Redesigning a minibinder for an HTLV-3 integrase domain

The target is the integrase catalytic domain of the Gag-Pro-Pol polyprotein from human T-cell leukemia virus 3.

Target sequence: RGHAPNDIWQGDVTHLQYKRYKYCLLVWVDTYSGAVSVSCRRKETGSDCVASLLVAISILGKPQNINTDNGAAYLSQEFQQFCNSLAIKHSTHIPYNPTSSGLVERTNGILKTLISKYLLDNHHLPLETAVSKSLWTINHLNVLPSCQKTRWQLHQAQPLPPVPEDTLPP

Starting binder: SMISAAVRMIRFRYEVANIENLSKEEAEELLRRVRELHKEVRGKSGDYKQFEDELEHYIKEIEKFLAQ

Co-folded model of the target and the binder:
């Protein structure tokens, strides 16, 4: 559980059936703000997880800590080296914590419900567009009952730390 | 590629956050680079949709800085 934006993120992979294909939703959730990033990919390899984390960082800022299960992609050398290169602490042991465990599950549920709703409303909408619209809605439009703020408003409450220049590709 | 775009997004995020340290000429150069990536990501699928929205925000912030 984070005490500020970009303190602790939780990562998870969930799945979505779309037409005759199965897609991987690589999800990152800030445990303080609830802000979400999702990459929709066909596979869940170490490379896919690195790409998803890089996308999340480009939108949400750099986390100090990330927490995941011990899935093979998260334990991969590629993923570990990426985290180390950005000084991100990665933990795979999640202590029993009903609040933390429930956050990712609720986030996945909300996300899938929104995606389905957008696709039902517009049968010709591409999946990637439905995912993007759902992320915008979750982060910027939906108000959290507990505080009457959006996830994005909570996420922008503190300055984000800079990414070290020498760790980025040229 | 999507990875290359994400790295550029990270750099733009940092540069826009520090825009008060830029000269007018440096901010105009930043605006050109941000608009270039915006053109590259428009109409693309996947993670590029998220970049498009964020780049529109950066353009507005830079334009606001240049107008003062």
């Amino acid at each position: 559980r984070g005490h500020a934006p970009n303190d602790i993120w939780q990562g998870d992979v969930t799945h979505l059936q779309y037409k005759r294909y199965k897609y991987c939703l690589l999800v990152w959730v800030d445990t303080y703000s609830g802000a979400v990033s999702v990459s929709c990919r066909r596979k869940e390899t170490g490379s896919d997880c690195v790409a998803s984390l890089l996308v999340a960082i480009s939108i949400l800022g750099k986390p100090q800590n990330i927490n995941t299960d011990n899935g093979a992609a998260y334990l991969s050398q590629e993923f570990q080296q990426f985290c180390n290169s950005l000084a991100i602490k990665h933990s795979t042991h999640i202590p029993y914590n009903p609040t933390s465990s429930g956050l990712v599950e609720r986030t996945n549920g909300i996300l899938k419900t929104l995606i389905s709703k957008y696709l039902l409303d517009n049968h010709h909408l591409p999946l990637e567009t439905a995912v993007s619209k759902s992320l915008w809605t979750i982060n910027h439009l939906n108000v959290l009952p507990s505080c009457q703020k959006t996830r994005w408003q909570l996420h922008q409450a503190q300055p984000l730390p800079p990414v070290p220049e020498d760790t980025l590709p040229p | 590629s999507m990875i290359s775009a994400a790295v550029r997004m990270i750099r733009f995020r940092y540069e826009v956050a520090n825009i008060e340290n830029l000269s007018k000429e440096e901010a105009e150069e930043l605006l050109r680079r941000v608009r270039e990536l915006h053109k590259e990501v428009r109409g693309k699928s996947g993670d590029y949709k998220q970049f498009e929205d964020e780049l529109e925000h950066y353009i507005k912030e830079i334009e606001k800085f240049l107008a003062q």

Every structure and every effect on binding described here comes from computation, not from experiment.

Problem: Binder M2, in helix 1, rests on target V55, and loop residue S45 grazes target E128. What do M2->L and S45->T do?

Solution: The candidate ranks lower, so the starting design remains the baseline. Its placement on the target is too uncertain for contacts to explain why.

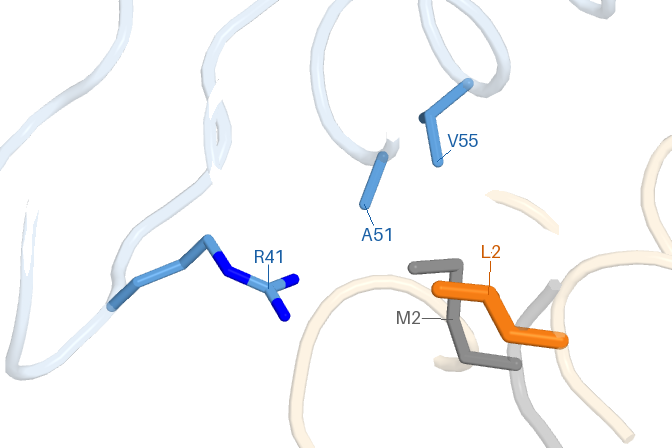
M2->L near target R41, A51 and V55, with the old side chain gray, the new one orange and target residues blue. Dashes in these pictures mark polar contacts in a single prediction; a bond that most other predictions lack is treated as absent in the text.

Problem: Binder Y14 in helix 1 lies against target P162, while E54 in helix 3 just reaches target I59. How do Y14->S and E54->M fare?

Solution: They bring a large predicted gain and become the baseline. S14 only brushes P162, but M54 settles against target I59 and W152. Flexible, nonpolar methionine probably suits these hydrophobic neighbors better than a carboxylate, though either swap could contribute.

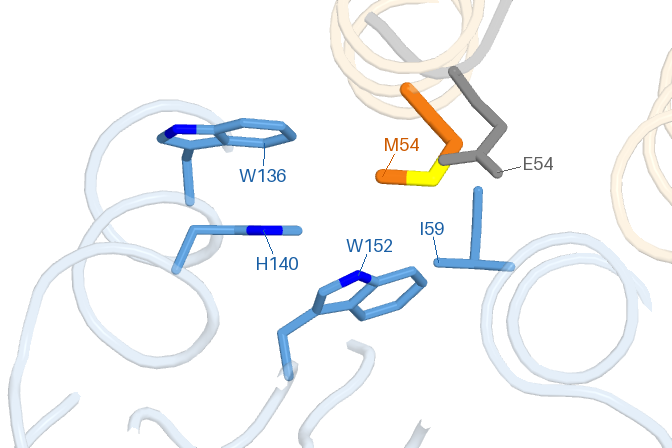
E54->M near target I59, W136 and W152.

Problem: Binder Q50 in helix 3 hydrogen-bonds to the target's V38 backbone and touches its L135. What follows from Q50->Y?

Solution: The swap is computed to be unfavorable. Tyrosine meets target I59, L135 and W136 and hydrogen-bonds to S132, N139 and H140, but gives up V38. These new contacts may not repay the cost of accommodating a bulky ring.

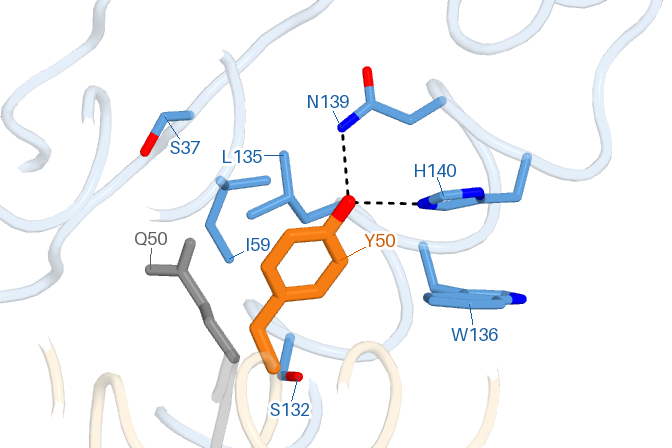
Q50->Y near target L135, W136, N139 and H140.

Problem: In helix 1, binder A6 sits on target L54, while R13 lies along target L60 and G61, hydrogen-bonding to the L60 backbone. What about A6->M with R13->F?

Solution: This is predicted to be very damaging, and no reliable binding arrangement emerges. Phenylalanine cannot donate arginine's hydrogen bond, and methionine might crowd L54, but both explanations are tentative.

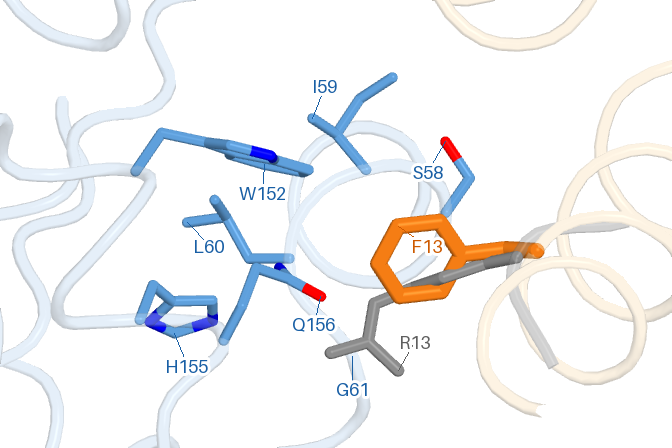
R13->F, overlaid on the baseline's pose, near target I59, L60 and G61.

Problem: Binder M54 nestles against target I59 and W152. How does M54->K compare?

Solution: It ranks far lower. Lysine hardly reaches either residue, and binder M2 and D53 lose target V55 and W136, respectively. This lone swap shows that position 54 matters, probably because a charged tip fits poorly on a hydrophobic patch.

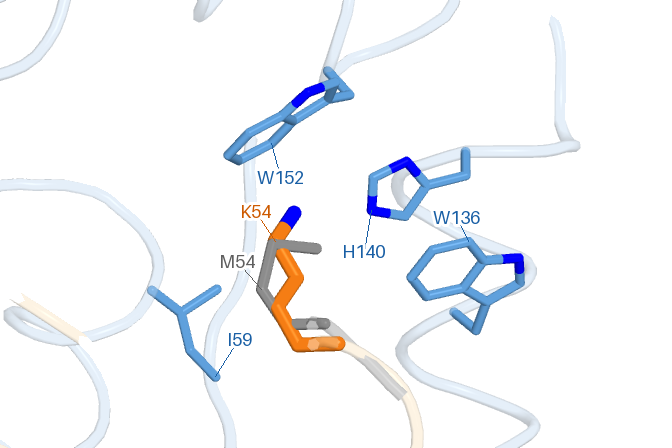
M54->K near target I59, W136 and W152.

Problem: Binder A6 contacts target L54. D47, in helix 3, hydrogen-bonds to target S39, forms a salt bridge with R41 and touches V55. What happens with A6->P and D47->E?

Solution: The pair is predicted to weaken binding. P6 still meets L54, but E47 retains only the salt bridge. The longer acid may overshoot S39, and proline may distort helix 1.

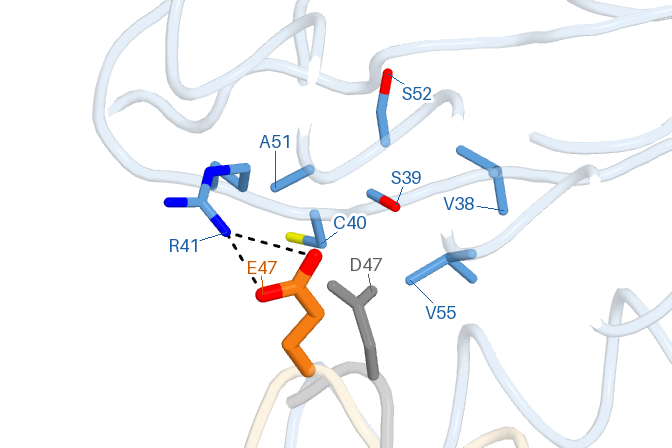
D47->E near target S39, R41 and V55.

Problem: Binder M2 touches target A51 and V55, and R13 hydrogen-bonds to the target's L60 backbone. Where do M2->W and R13->N land?

Solution: The result is a large predicted loss. W2 adds target L54, and N13 bonds to the target's I59 backbone instead. Meanwhile, binder D47 loses target S39 and M54 loses I59, suggesting that changes in helix 1 can unsettle helix 3.

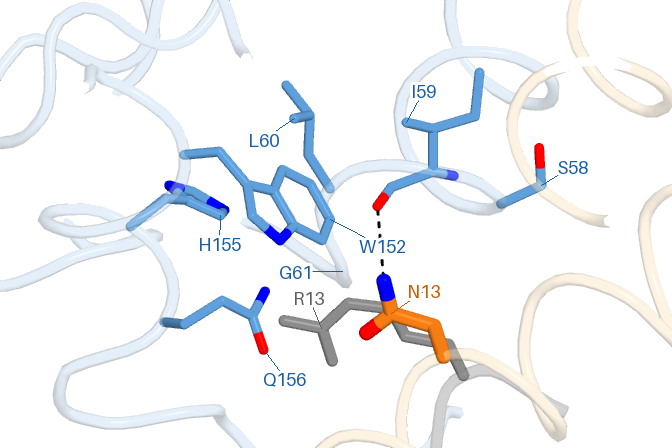
R13->N near target I59, L60 and G61.

Problem: Binder R13 holds the target's L60 backbone, and F51 in helix 3 covers target V55 and I59. What comes of R13->M with F51->L?

Solution: The candidate ranks lower. M13 spreads over target S58 through G61 and L160 without a hydrogen bond, while L51 only skims target V55 and S58. Losing either the polar anchor or the broad ring could be responsible.

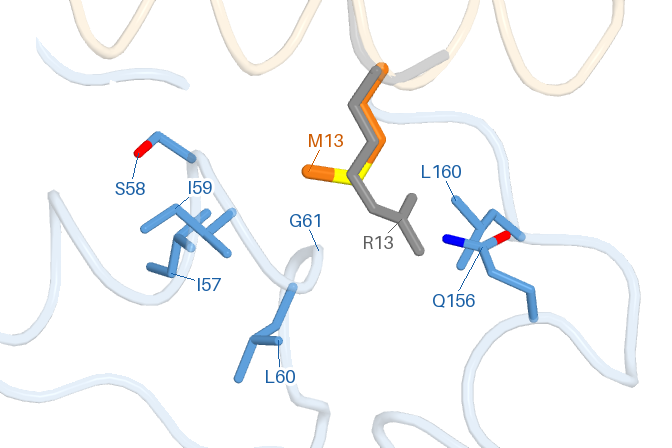
R13->M near target S58, L60, G61 and L160.

Problem: Binder V7 in helix 1 leans on target L168, and M54 on target I59 and W152. What do V7->I and M54->S do?

Solution: They are computed to be strongly unfavorable. I7 meets target P169 instead, and S54 keeps only a faint touch on I59. Serine is probably too short and polar for this patch, though its effect is not isolated.

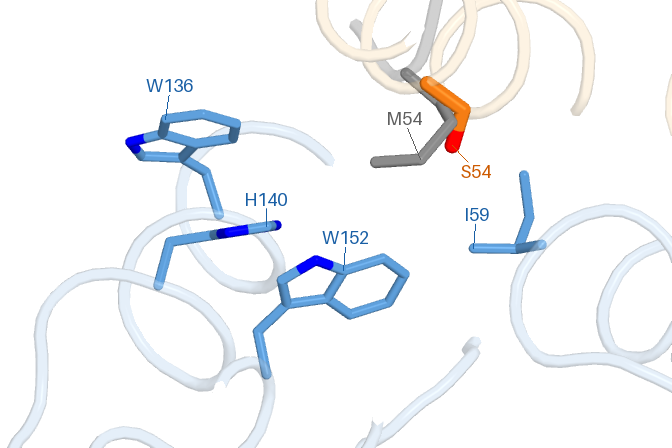
M54->S near target I59 and W152.

Problem: Binder I10 in helix 1 contacts target I57, S58 and V163, and S45 grazes target E128. How do I10->A and S45->G fare?

Solution: The candidate ranks higher and becomes the baseline. A10 just brushes S58, G45 has no lasting target contact, and binder R13 gains target I59 but loses its L60 hydrogen bond. The contacts offer no clear explanation; alanine might ease crowding, or glycine relax the loop.

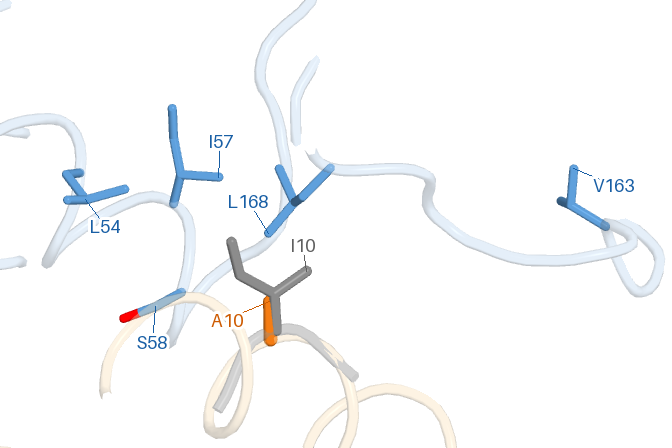
I10->A near target I57, S58 and V163.

Problem: Binder A6 rests on target L54, and F51 on target V55 and I59. What is the effect of A6->S with F51->H?

Solution: The pair is predicted to be tolerated, with little change, and is not kept. S6 still meets L54. H51 retains I59 and hydrogen-bonds to target S58, perhaps offsetting the loss of V55.

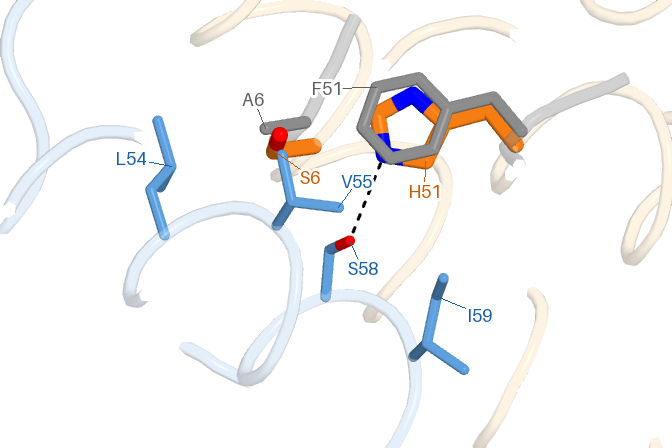
F51->H and A6->S near target L54, V55, S58 and I59.

Problem: Binder A10 skims target S58, while K49 in helix 3 lies against target T129 and S132. What about A10->V and K49->Y?

Solution: They are predicted to weaken binding sharply. V10 reaches target I57, S58 and V163, and Y49 adds target E128 and a hydrogen bond to T129, but binder F51 loses target I59. Added bulk at either site may disturb the central packing.

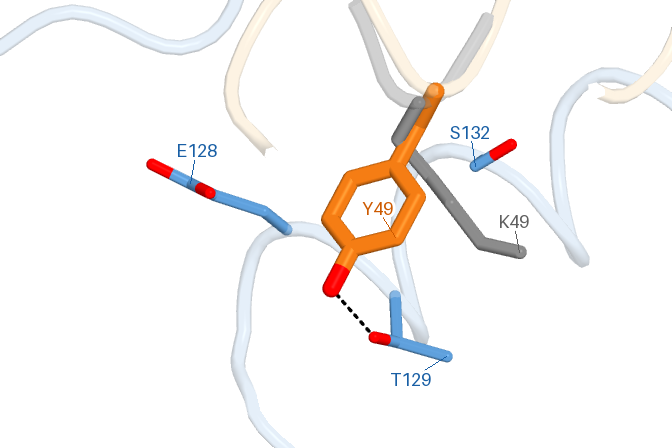
K49->Y near target E128, T129 and S132.

Problem: Binder I3, near the start of helix 1, makes only glancing contact with target L54. What does I3->Y do?

Solution: The swap is predicted to strengthen binding and joins the baseline. Y3 lies against target L54 and P169 and hydrogen-bonds to the P169 backbone. Binder R13 also gains bonds to the target's I59 and L60 backbone. Tyrosine's reach and hydroxyl probably secure this end of the helix.

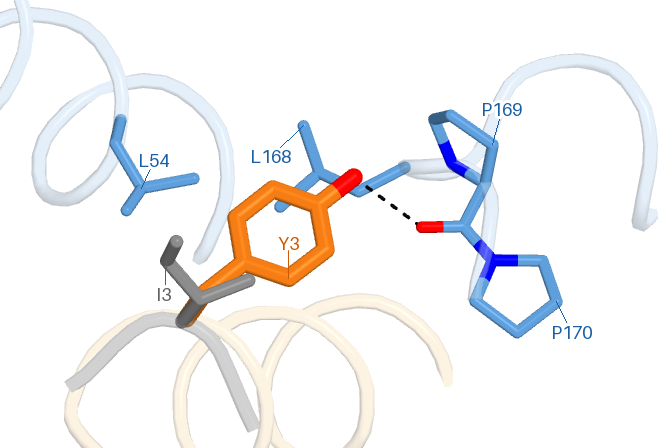
I3->Y near target L54, L168 and P169.

Problem: Binder S14 brushes target L160, and K49 rests on target S132. How do S14->L and K49->S compare?

Solution: They rank about level with the baseline, which stays. L14 gains target P164, while S49 scarcely reaches S132. The changes may cancel, or neither may matter much.

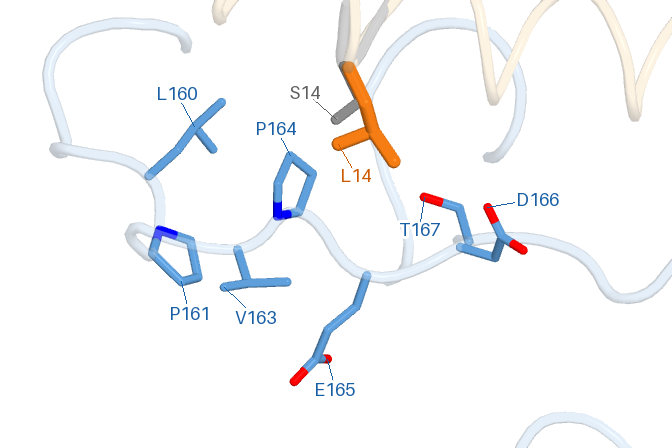
S14->L near target L160 and P164.

Problem: Binder M9 in helix 1 lightly touches target S58. What follows from M9->L?

Solution: It gives a predicted loss. L9 sits more firmly on S58, but binder R11, A17 and F51 lose target P164, L160 and I59, respectively. The branched side chain may nudge the binder away from these partners.

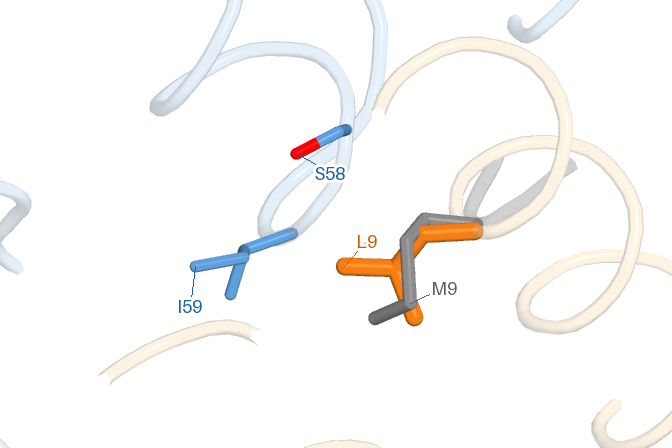
M9->L near target S58 and I59.

Problem: Binder A27, in helix 2, has no persistent target contact. What does A27->K change?

Solution: Predicted binding is essentially unchanged, and the baseline stands. Lysine finds no steady partner either, presumably because this position lies away from the interface.

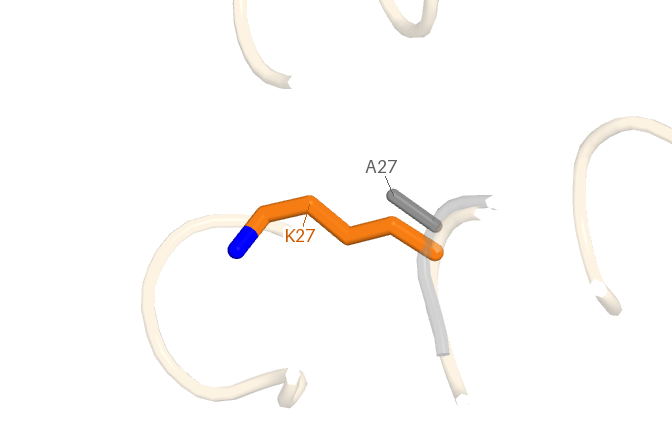
A27->K, with no target residue close enough to draw.

Problem: Binder Q50 bonds to the target's V38 backbone and touches its L135, while F51 covers target V55, S58 and I59. Where do Q50->V and F51->Y land?

Solution: The pair is computed to be roughly neutral and is not carried forward. V50 keeps L135 without the bond, and Y51 preserves the ring's contacts while hydrogen-bonding to S58. One bond may compensate for the other.

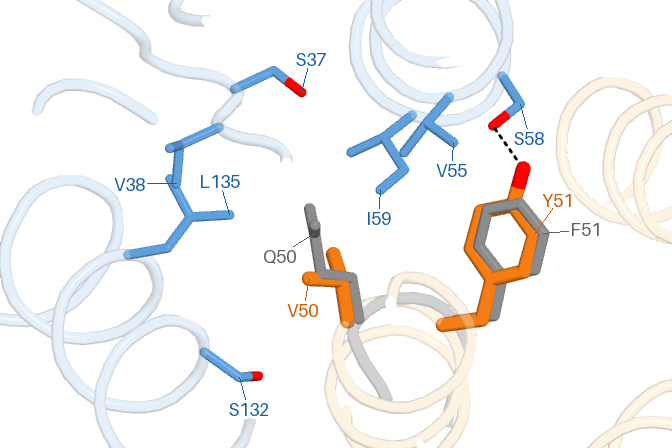
Q50->V and F51->Y near target V38, S58, I59 and L135.

Problem: Binder Q50 hydrogen-bonds to target V38, and D53, one turn along helix 3, to target S132. What happens with Q50->E and D53->T?

Solution: The ranking hardly moves, so the baseline stays. E50 trades V38 for a bond to S132, while T53 keeps its own and touches target W136. This area seems to accept several polar arrangements.

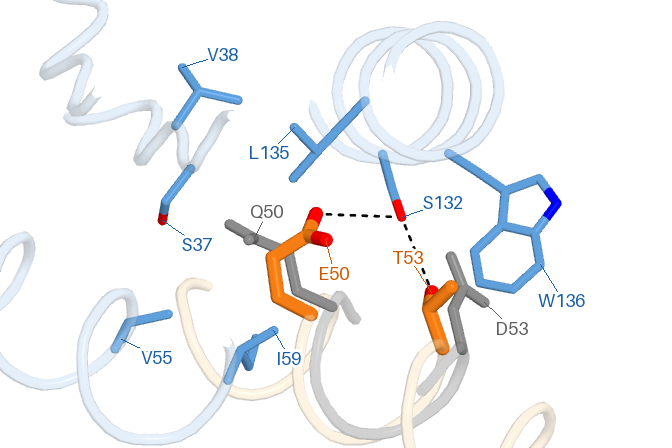
Q50->E and D53->T near target V38, S132 and W136.

Problem: Binder A17 in helix 1 touches target L160, and M54 fits against target I59, W136 and W152. What do A17->T and M54->F do?

Solution: The candidate ranks far lower, and the binder shifts on the target. T17 only grazes target Q156, Q158 and P159, F54 loses W136, and binder Y3 and R13 lose their bonds to target P169 and L60. A rigid ring may fit poorly where methionine can bend, though threonine could also cause the shift.

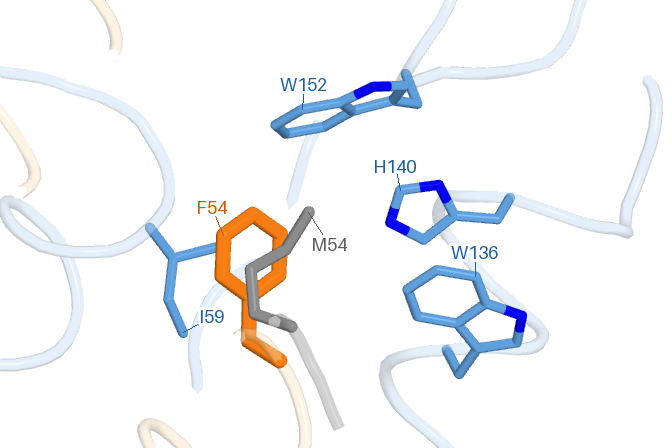
M54->F near target I59, W136 and W152.

The best design carries I3->Y, I10->A, Y14->S, S45->G and E54->M, and ranks far higher than the start, with a confidently predicted interface.

Final binder: SMYSAAVRMARFRSEVANIENLSKEEAEELLRRVRELHKEVRGKGGDYKQFEDMLEHYIKEIEKFLAQ

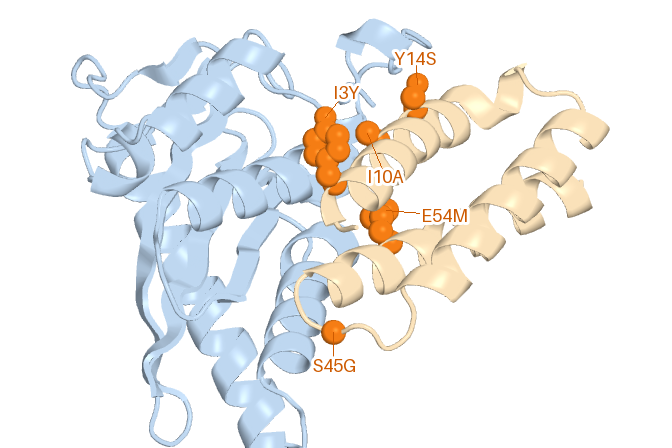
The final complex, with the target pale blue, the binder pale orange and side chains that differ from the start as orange spheres.

The predictions favor a binder that engages through helices 1 and 3. Position 54 does best with flexible, nonpolar methionine against target I59, W136 and W152. Position 51 suits a ring over target I59, and short, acidic D47 reaches both target S39 and R41. On helix 1, the favored anchors combine packing with hydrogen bonds to the target backbone: Y3 at P169, and R13 at I59 and L60. Small residues appear preferable at binder positions 6 and 10, while 14, 50 and 53 allow some variety, although much of this evidence comes from paired swaps.

The clearest things to avoid in the binder are lysine at 54, tyrosine at 50 and leucine at 9. Every candidate that replaces M54 or R13 ranks lower, and extra local contacts often bring no predicted gain when they come at the expense of existing ones.